Student: The target is a cysteine peptidase family C39 domain-containing protein from Pseudomonas, perhaps just one domain of it.
Target sequence: MADLSDGSANTIESGLVCLITLARYHGVAVSAEQLQHDHAAAGDRFSTGPLIRAFQQLGLKAKHRSVDPARLQHMPLPAIAVDTRGDYFIIARVEGEQVLVQDPHSRAPQALTLAELVVRWSRELILVRSDAQLPLGLSRFDSSSA
Starting binder, a 78-residue minibinder: QKKKSLREEIEEFRFLFFEADFSLKLSKAMKRYRRAKADGGSSSSSIKRAARAVKILIKRFLRFSREFFEFEEKEEKQ

A model of the two together, with the target as the first chain:
């Protein structure tokens, strides 16, 4: 009954959850209300371009890359991954042969093998990092003074 | 620096994700509540439903936050 295929609504929601999670992971204070207001009226999917610009407006560096799954452990994680339907989830860590992922619609992180991951993963990542020029000047930790 | 950090990392990430999801749900619930209250013609049951949604979300967040801080306190004492 409920074959509600409103993928663009899912893409907006999954994109915002991932954006807030990673921004806060990098120590950037964000208002969910403000972000929802700024992006809720888009009507468009929260595609990778707008998502990257949202990180940039928060003072974080973000870029979109196609990734060979064999090199996933060498990527700067956590990162946002794009699934085969265009929705977002987080790849948090590679531990041995397992990849820890967090789906916005799941209650808990899941451990997947790389084979299981590539079934649902588009092999695209949005890489996010805090540069030496943090908006709040966390200079001690990431030492732009080098 | 230790593998104990894997367990702590999982819990920290779980908390961050929960907080992000809660923030968005609260934002939606508060918007609906404000709109229902500001609309002079809105029904009493609509306002009550919106207020209940906000209360439920806040209760869940407080319970989850308490559990997380209790976990964090135990880890520091060990």
Every structure here, and every gain, loss or flat result, is a computed prediction and not a measurement. In the first round, the binder takes S to V at position 5, in the loop before helix 1, and F to L at position 17, in helix 1. What happens?

Tutor: Predicted affinity decreases sharply, and the working design stays as it was. The model no longer places the binder with confidence. Before, binder F17 lies against target V17, T21, I90, Q102, D103 and P104, while S5 only grazes target R93. Leucine is greasy too, but smaller and without a ring, so it may cover that broad patch less well. The two mutations came together, so neither can be blamed alone.

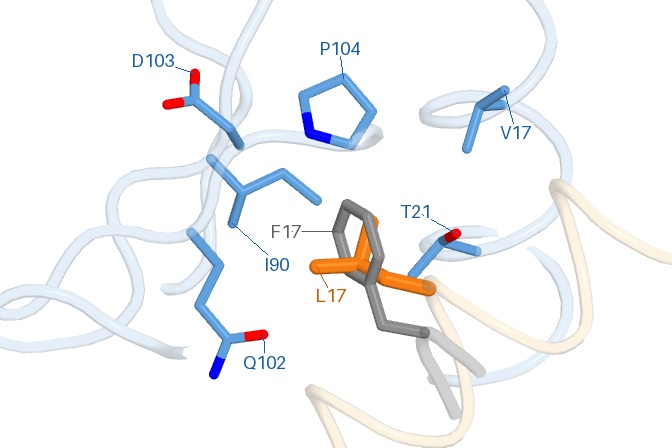
Close-up of F to L at binder position 17, old side chain gray and new one orange, with target V17, T21, I90, Q102, D103 and P104 in blue. Dashes in these pictures mark polar contacts in a single prediction; the description keeps to bonds found in a majority of the models.

Student: Next, A to I at position 20 and K to H at position 28, both in helix 1.

Tutor: This pair is expected to hurt, and badly, so neither is kept. In the working design, binder A20 nestles on target I20 and T21, and K28 forms a salt bridge with target E13 while lying along Q36. Confidence in the docked position is lost with the pair. Isoleucine may be too bulky where alanine fits, and histidine is a less dependable positive charge than lysine; the round can't say which matters more.

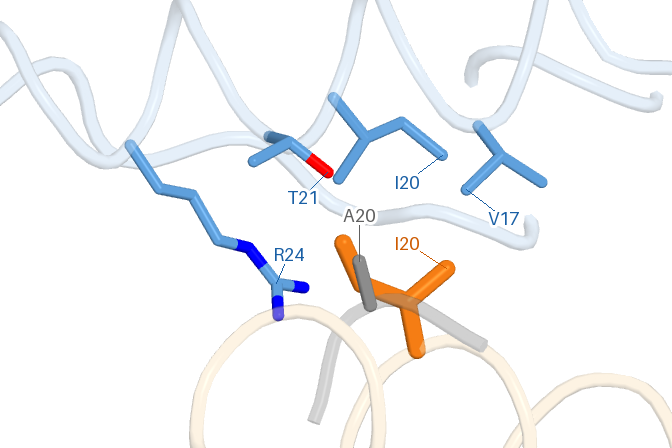
Close-up of A to I at binder position 20, with target V17, I20, T21 and R24.

Student: What about L to A at position 16 with L to F at position 24, again in helix 1?

Tutor: The modelled interface deteriorates severely, and both are dropped. Binder L16 rests on target Y25, and L24 sits among target L16, V17, I20, A32 and Q36. One mutation removes bulk and the other adds it, so a poorer fit is a fair inference for either, but they aren't separated here.

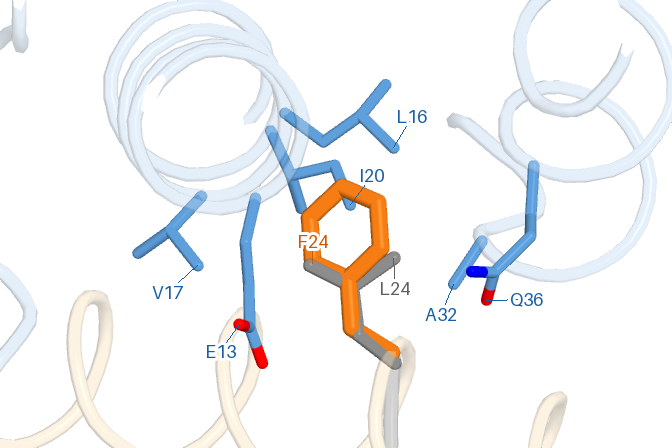
Close-up of L to F at binder position 24, laid onto the earlier design's pose, with target E13, L16, V17, I20, A32 and Q36.

Student: Three at once now: K to E at position 3 in the loop, then E to M at position 9 and R to K at position 34 in helix 1.

Tutor: Predicted affinity barely moves, and the working design is unchanged. Binder K3 sits near target R93, a like charge, but E3 finds no steady partner. At position 9, E9's salt bridge with R93 gives way to M9 packing on target A92 and R93. K34 keeps the salt bridge R34 had with target E33, as its positive charge allows. F17 loses its contact with D103. The trade of charge for grease at position 9 may roughly balance.

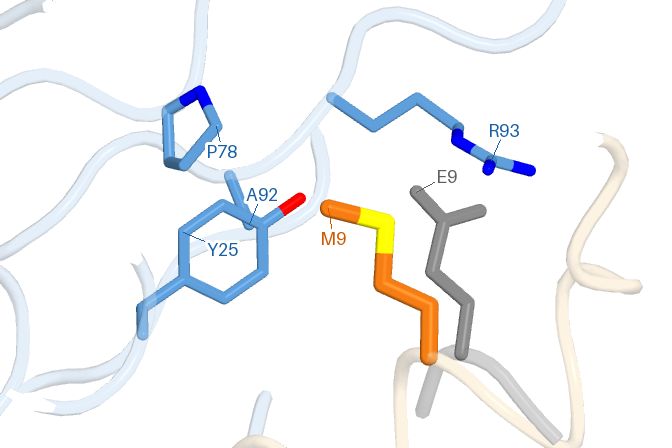
Close-up of E to M at binder position 9, with target Y25, P78, A92 and R93.

Student: Then S to E at position 23 and A to L at position 36, both in helix 1?

Tutor: No real change is predicted, so the working design stands. Binder S23 has a hydrogen bond to target R24; E23 replaces it with a salt bridge to R24 and also touches A32. Position 36 has no steady target contact with either residue. Swapping one polar link for another may simply be an even exchange.

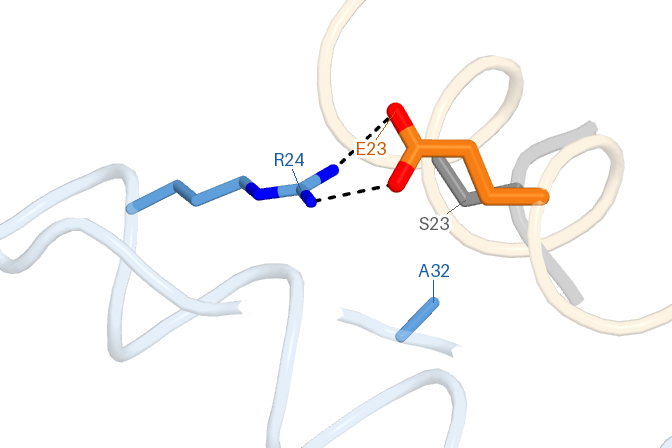
Close-up of S to E at binder position 23, with target R24 and A32.

Student: Position 16 again, this time L to F, along with S to Y at position 27, one more helix 1 site.

Tutor: The result is a large predicted loss, and neither is carried forward. The binder's placement becomes uncertain. Until now L16 packs on target Y25 and S27 on target E33. Both newcomers are much larger, so crowding is a plausible cause, though the pair hides which one matters.

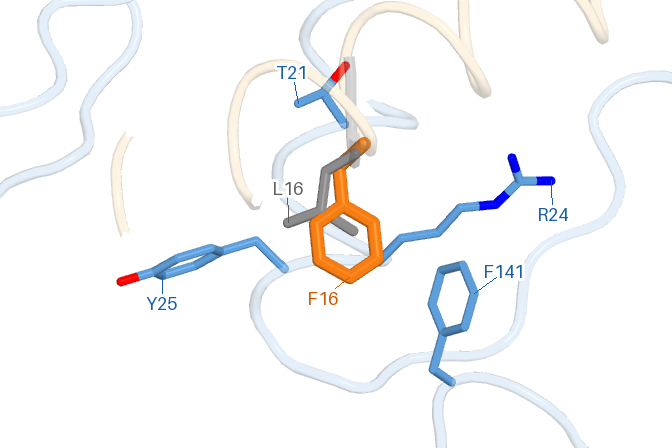
Close-up of L to F at binder position 16, with target T21, R24, Y25 and F141.

Student: And E to R at position 19, beside L to F at position 24?

Tutor: Predicted affinity falls steeply once more, leaving the working design alone. Binder E19 lies only at the edge of target R24, so arginine there would put two positive charges near each other. L24's greasy contacts are also disturbed by a larger ring. Either could contribute, and the model offers no trustworthy pose to decide between them.

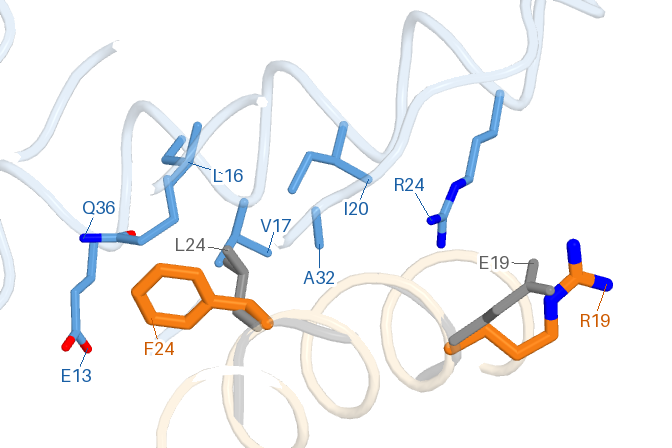
Close-up of L to F at binder position 24 and E to R at position 19, with target E13, L16, V17, I20, R24, A32 and Q36.

Student: Next come R to L at position 14 and R to V at position 34, both in helix 1.

Tutor: Together they are expected to hurt a great deal, and they are set aside. Binder R14 has only a marginal contact with target R107, but R34 holds a salt bridge with target E33. Valine has no charge to offer E33, which may explain part of the drop; what R14 contributes stays unclear.

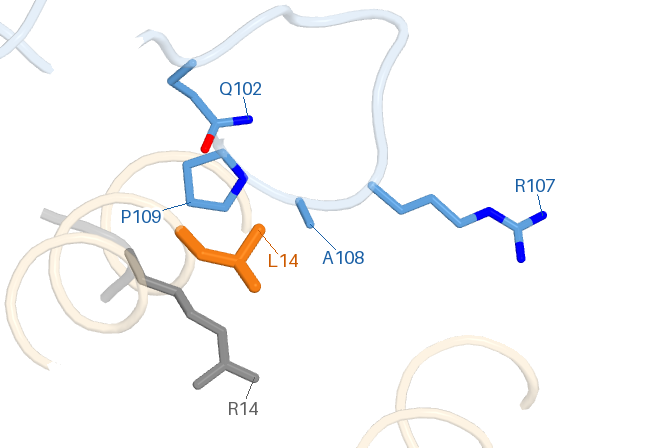
Close-up of R to L at binder position 14, with target Q102, R107, A108 and P109.

Student: How does F to A at position 13 fare, with E to K at position 19?

Tutor: The modelled interface collapses, and the working design keeps both original residues. Binder F13 spans target T21, Y25, P78, I90 and A92. Alanine is far too small to reach all of that, a likely reason for the loss, though E19K also puts a positive charge near target R24.

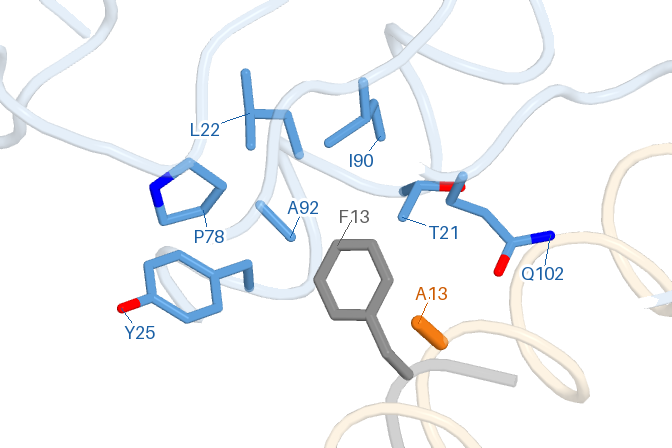
Close-up of F to A at binder position 13, with target T21, L22, Y25, P78, I90, A92 and Q102.

Student: Now three in helix 1: L to F at position 16, E to R at position 19 and L to E at position 24.

Tutor: Predicted affinity decreases heavily, so none is adopted. What stands out is position 24, where a negative charge would land among target L16, V17, I20 and A32, a mostly greasy setting that is unlikely to welcome it. With three mutations together, that remains an inference.

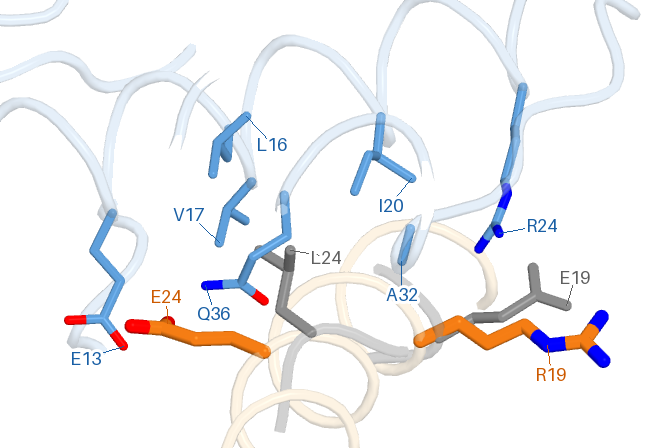
Close-up of L to E at binder position 24 and E to R at position 19, laid onto the earlier design's pose, with target E13, L16, V17, I20, R24, A32 and Q36.

Student: Position 9 returns with E to F, paired with M to K at position 30, also in helix 1.

Tutor: The modelled interface improves clearly, and both mutations enter the working design. Binder F9 gives up E9's salt bridge with target R93 but packs on A92, R93 and L100. L16 also gains contact with target T21. Position 30 has no steady target contact before or after, so the wider greasy surface at position 9 is the likelier source, though the pair isn't split.

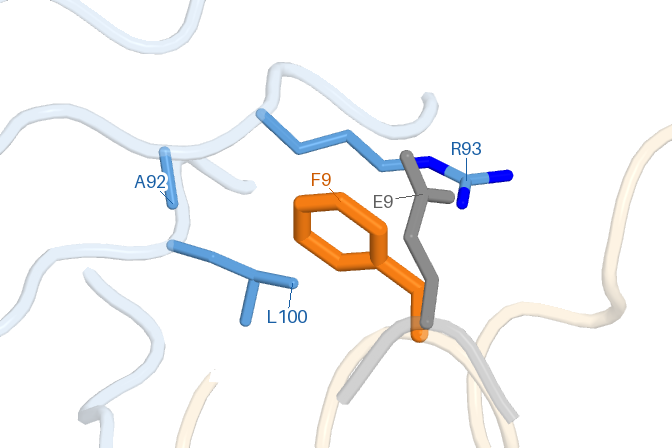
Close-up of E to F at binder position 9, with target A92, R93 and L100.

Student: On that new design, K to Q at position 3, L to D at position 24 and K to M at position 28?

Tutor: They are expected to hurt severely, and all three are left out. Binder K3 has no steady contact at this point, so it's a weak suspect. Aspartate brings charge into L24's greasy surroundings, while methionine can't keep K28's salt bridge with target E13. Both losses are plausible causes, and they can't be told apart.

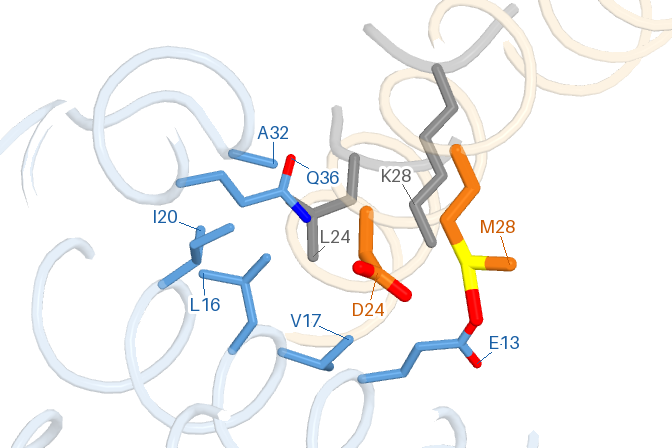
Close-up of L to D at binder position 24 and K to M at position 28, with target E13, L16, V17, I20, A32 and Q36.

Student: What if L becomes W at position 6, at the start of helix 1, and F becomes Y at position 9?

Tutor: The prediction comes out level, so the working design keeps L6 and F9. W6 holds L6's contacts with target R93 and E95 and adds L100. The side chain of Y9 makes a hydrogen bond to the backbone of A92 and touches F141, but its packing on A92 is gone. Tyrosine stays aromatic while adding a polar group, so gains and losses may cancel.

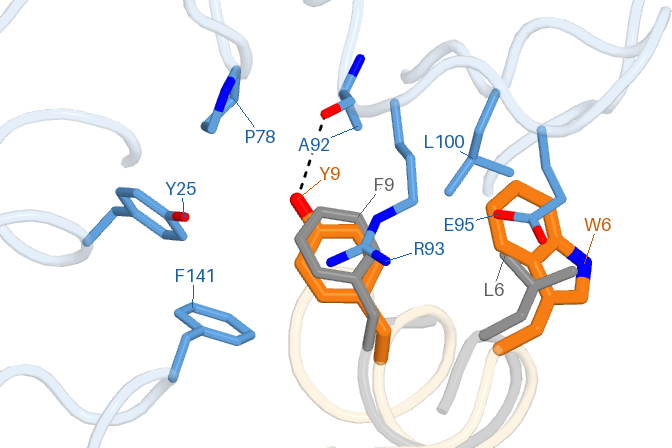
Close-up of F to Y at binder position 9 and L to W at position 6, with target Y25, P78, A92, R93, E95, L100 and F141.

Student: This round has K to P at position 3 and S to K at position 5 in the loop, plus I to R at position 10 in helix 1.

Tutor: Predicted affinity increases plainly, and all three are carried forward. Binder R10 keeps I10's packing on target L100 and P109 and adds a side-chain hydrogen bond to the backbone of P109. P3 and K5 merely skim R93. Nearby, K4 gains a hydrogen bond to the backbone of R140, and E12 packs on R140 and F141. Arginine's long chain can be greasy along its length and polar at its tip, which may suit this spot, but the credit is shared.

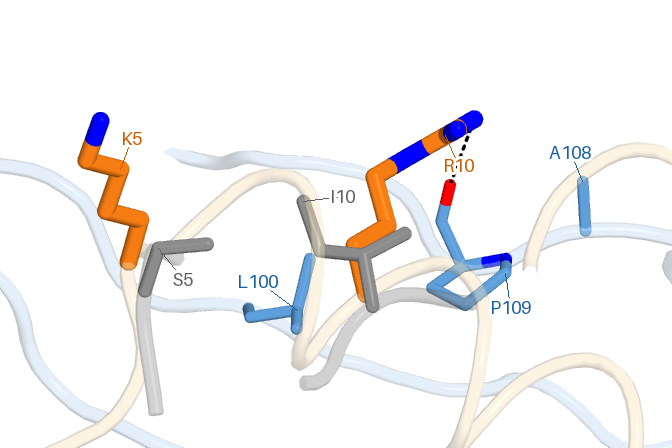
Close-up of I to R at binder position 10 and S to K at position 5, with target L100, A108 and P109.

Student: Then F to N at position 18 in helix 1, and S to Q at position 46 in helix 2?

Tutor: This is expected to help, and both join the working design. Binder F18 had no steady target contact; N18's side chain makes a hydrogen bond to the backbone of target R107. Position 46 touches nothing steadily either way, so a polar side chain at 18 is the likelier reason. The gain comes despite the loss of E12's packing on R140 and a backbone hydrogen bond from L24 to Q36.

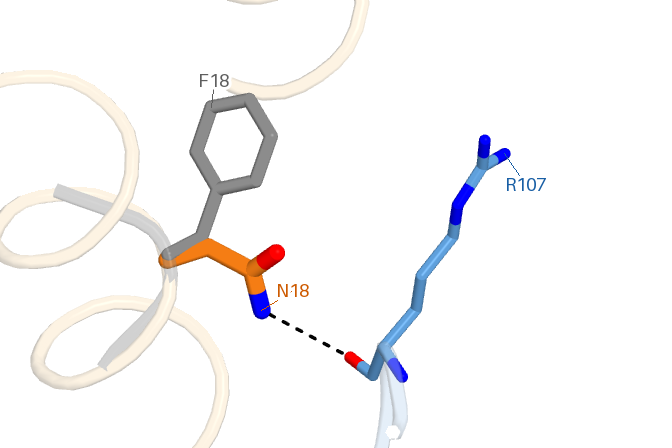
Close-up of F to N at binder position 18, with target R107.

Student: And F to Y at position 17 with S to E at position 23, both in helix 1?

Tutor: Predicted affinity holds steady, and the working design keeps F17 and S23. Y17 retains F17's contacts with target V17, T21, Q102 and P104 and adds I90, while E23 trades a hydrogen bond with R24 for a salt bridge. A20 loses its touch on T21. Tyrosine's ring is close to phenylalanine's in size, which may be why so little changes.

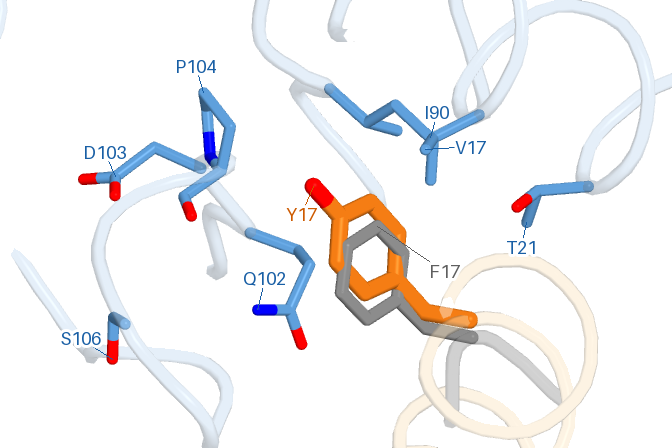
Close-up of F to Y at binder position 17, with target V17, T21, I90, Q102, D103, P104 and S106.

Student: So which design finishes best?

Tutor: The one from the round with F18N and S46Q. It also carries E9F, M30K, K3P, S5K and I10R, and it is predicted to be far better than the start.
Final design: QKPKKLREFREEFRFLFNEADFSLKLSKAKKRYRRAKADGGSSSSQIKRAARAVKILIKRFLRFSREFFEFEEKEEKQ

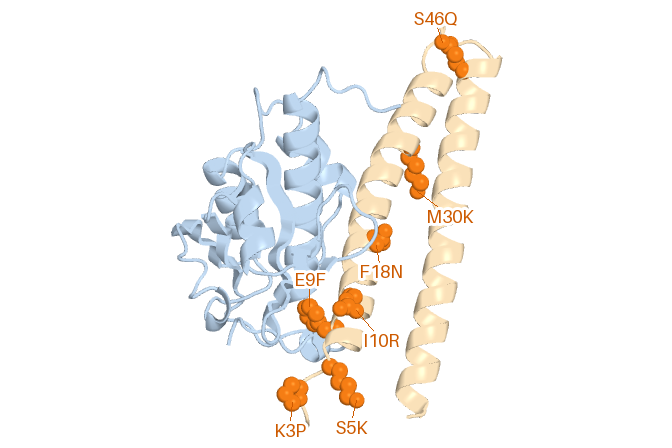
The whole final complex, target pale blue and binder pale orange, with side chains that differ from the start as orange spheres.

Student: What does this target want from a binder, then?

Tutor: The predictions favor one helix, helix 1, carrying nearly all the contact. Its greasy face needs side chains of the right size. Leucine suits position 24, against target L16, V17, I20 and A32: F, E and D all coincided with large losses, though always in company. Leucine also looks best at 16, where A and F fared badly, again never alone. Keep F at 13 and an aromatic at 17, where Y held level and L did not. At position 9, against A92, R93 and L100, F came with a gain and Y matched it, while M only equalled the original E.

Around that face, charge and polarity matter. Positive side chains suit binder positions 28 and 34, facing target E13 and E33; K served as well as R at 34. At 23, S and E both satisfy R24. R at 10 and N at 18 can reach target backbone, and both arrived in improved designs.

Avoid oversized or charged residues in the greasy pocket, and be wary of positive charge at position 19, near target R24, where R and K appeared only in failing combinations. One like-charge closeness remains in the final model, between binder R60 and target R107, and no round tests it.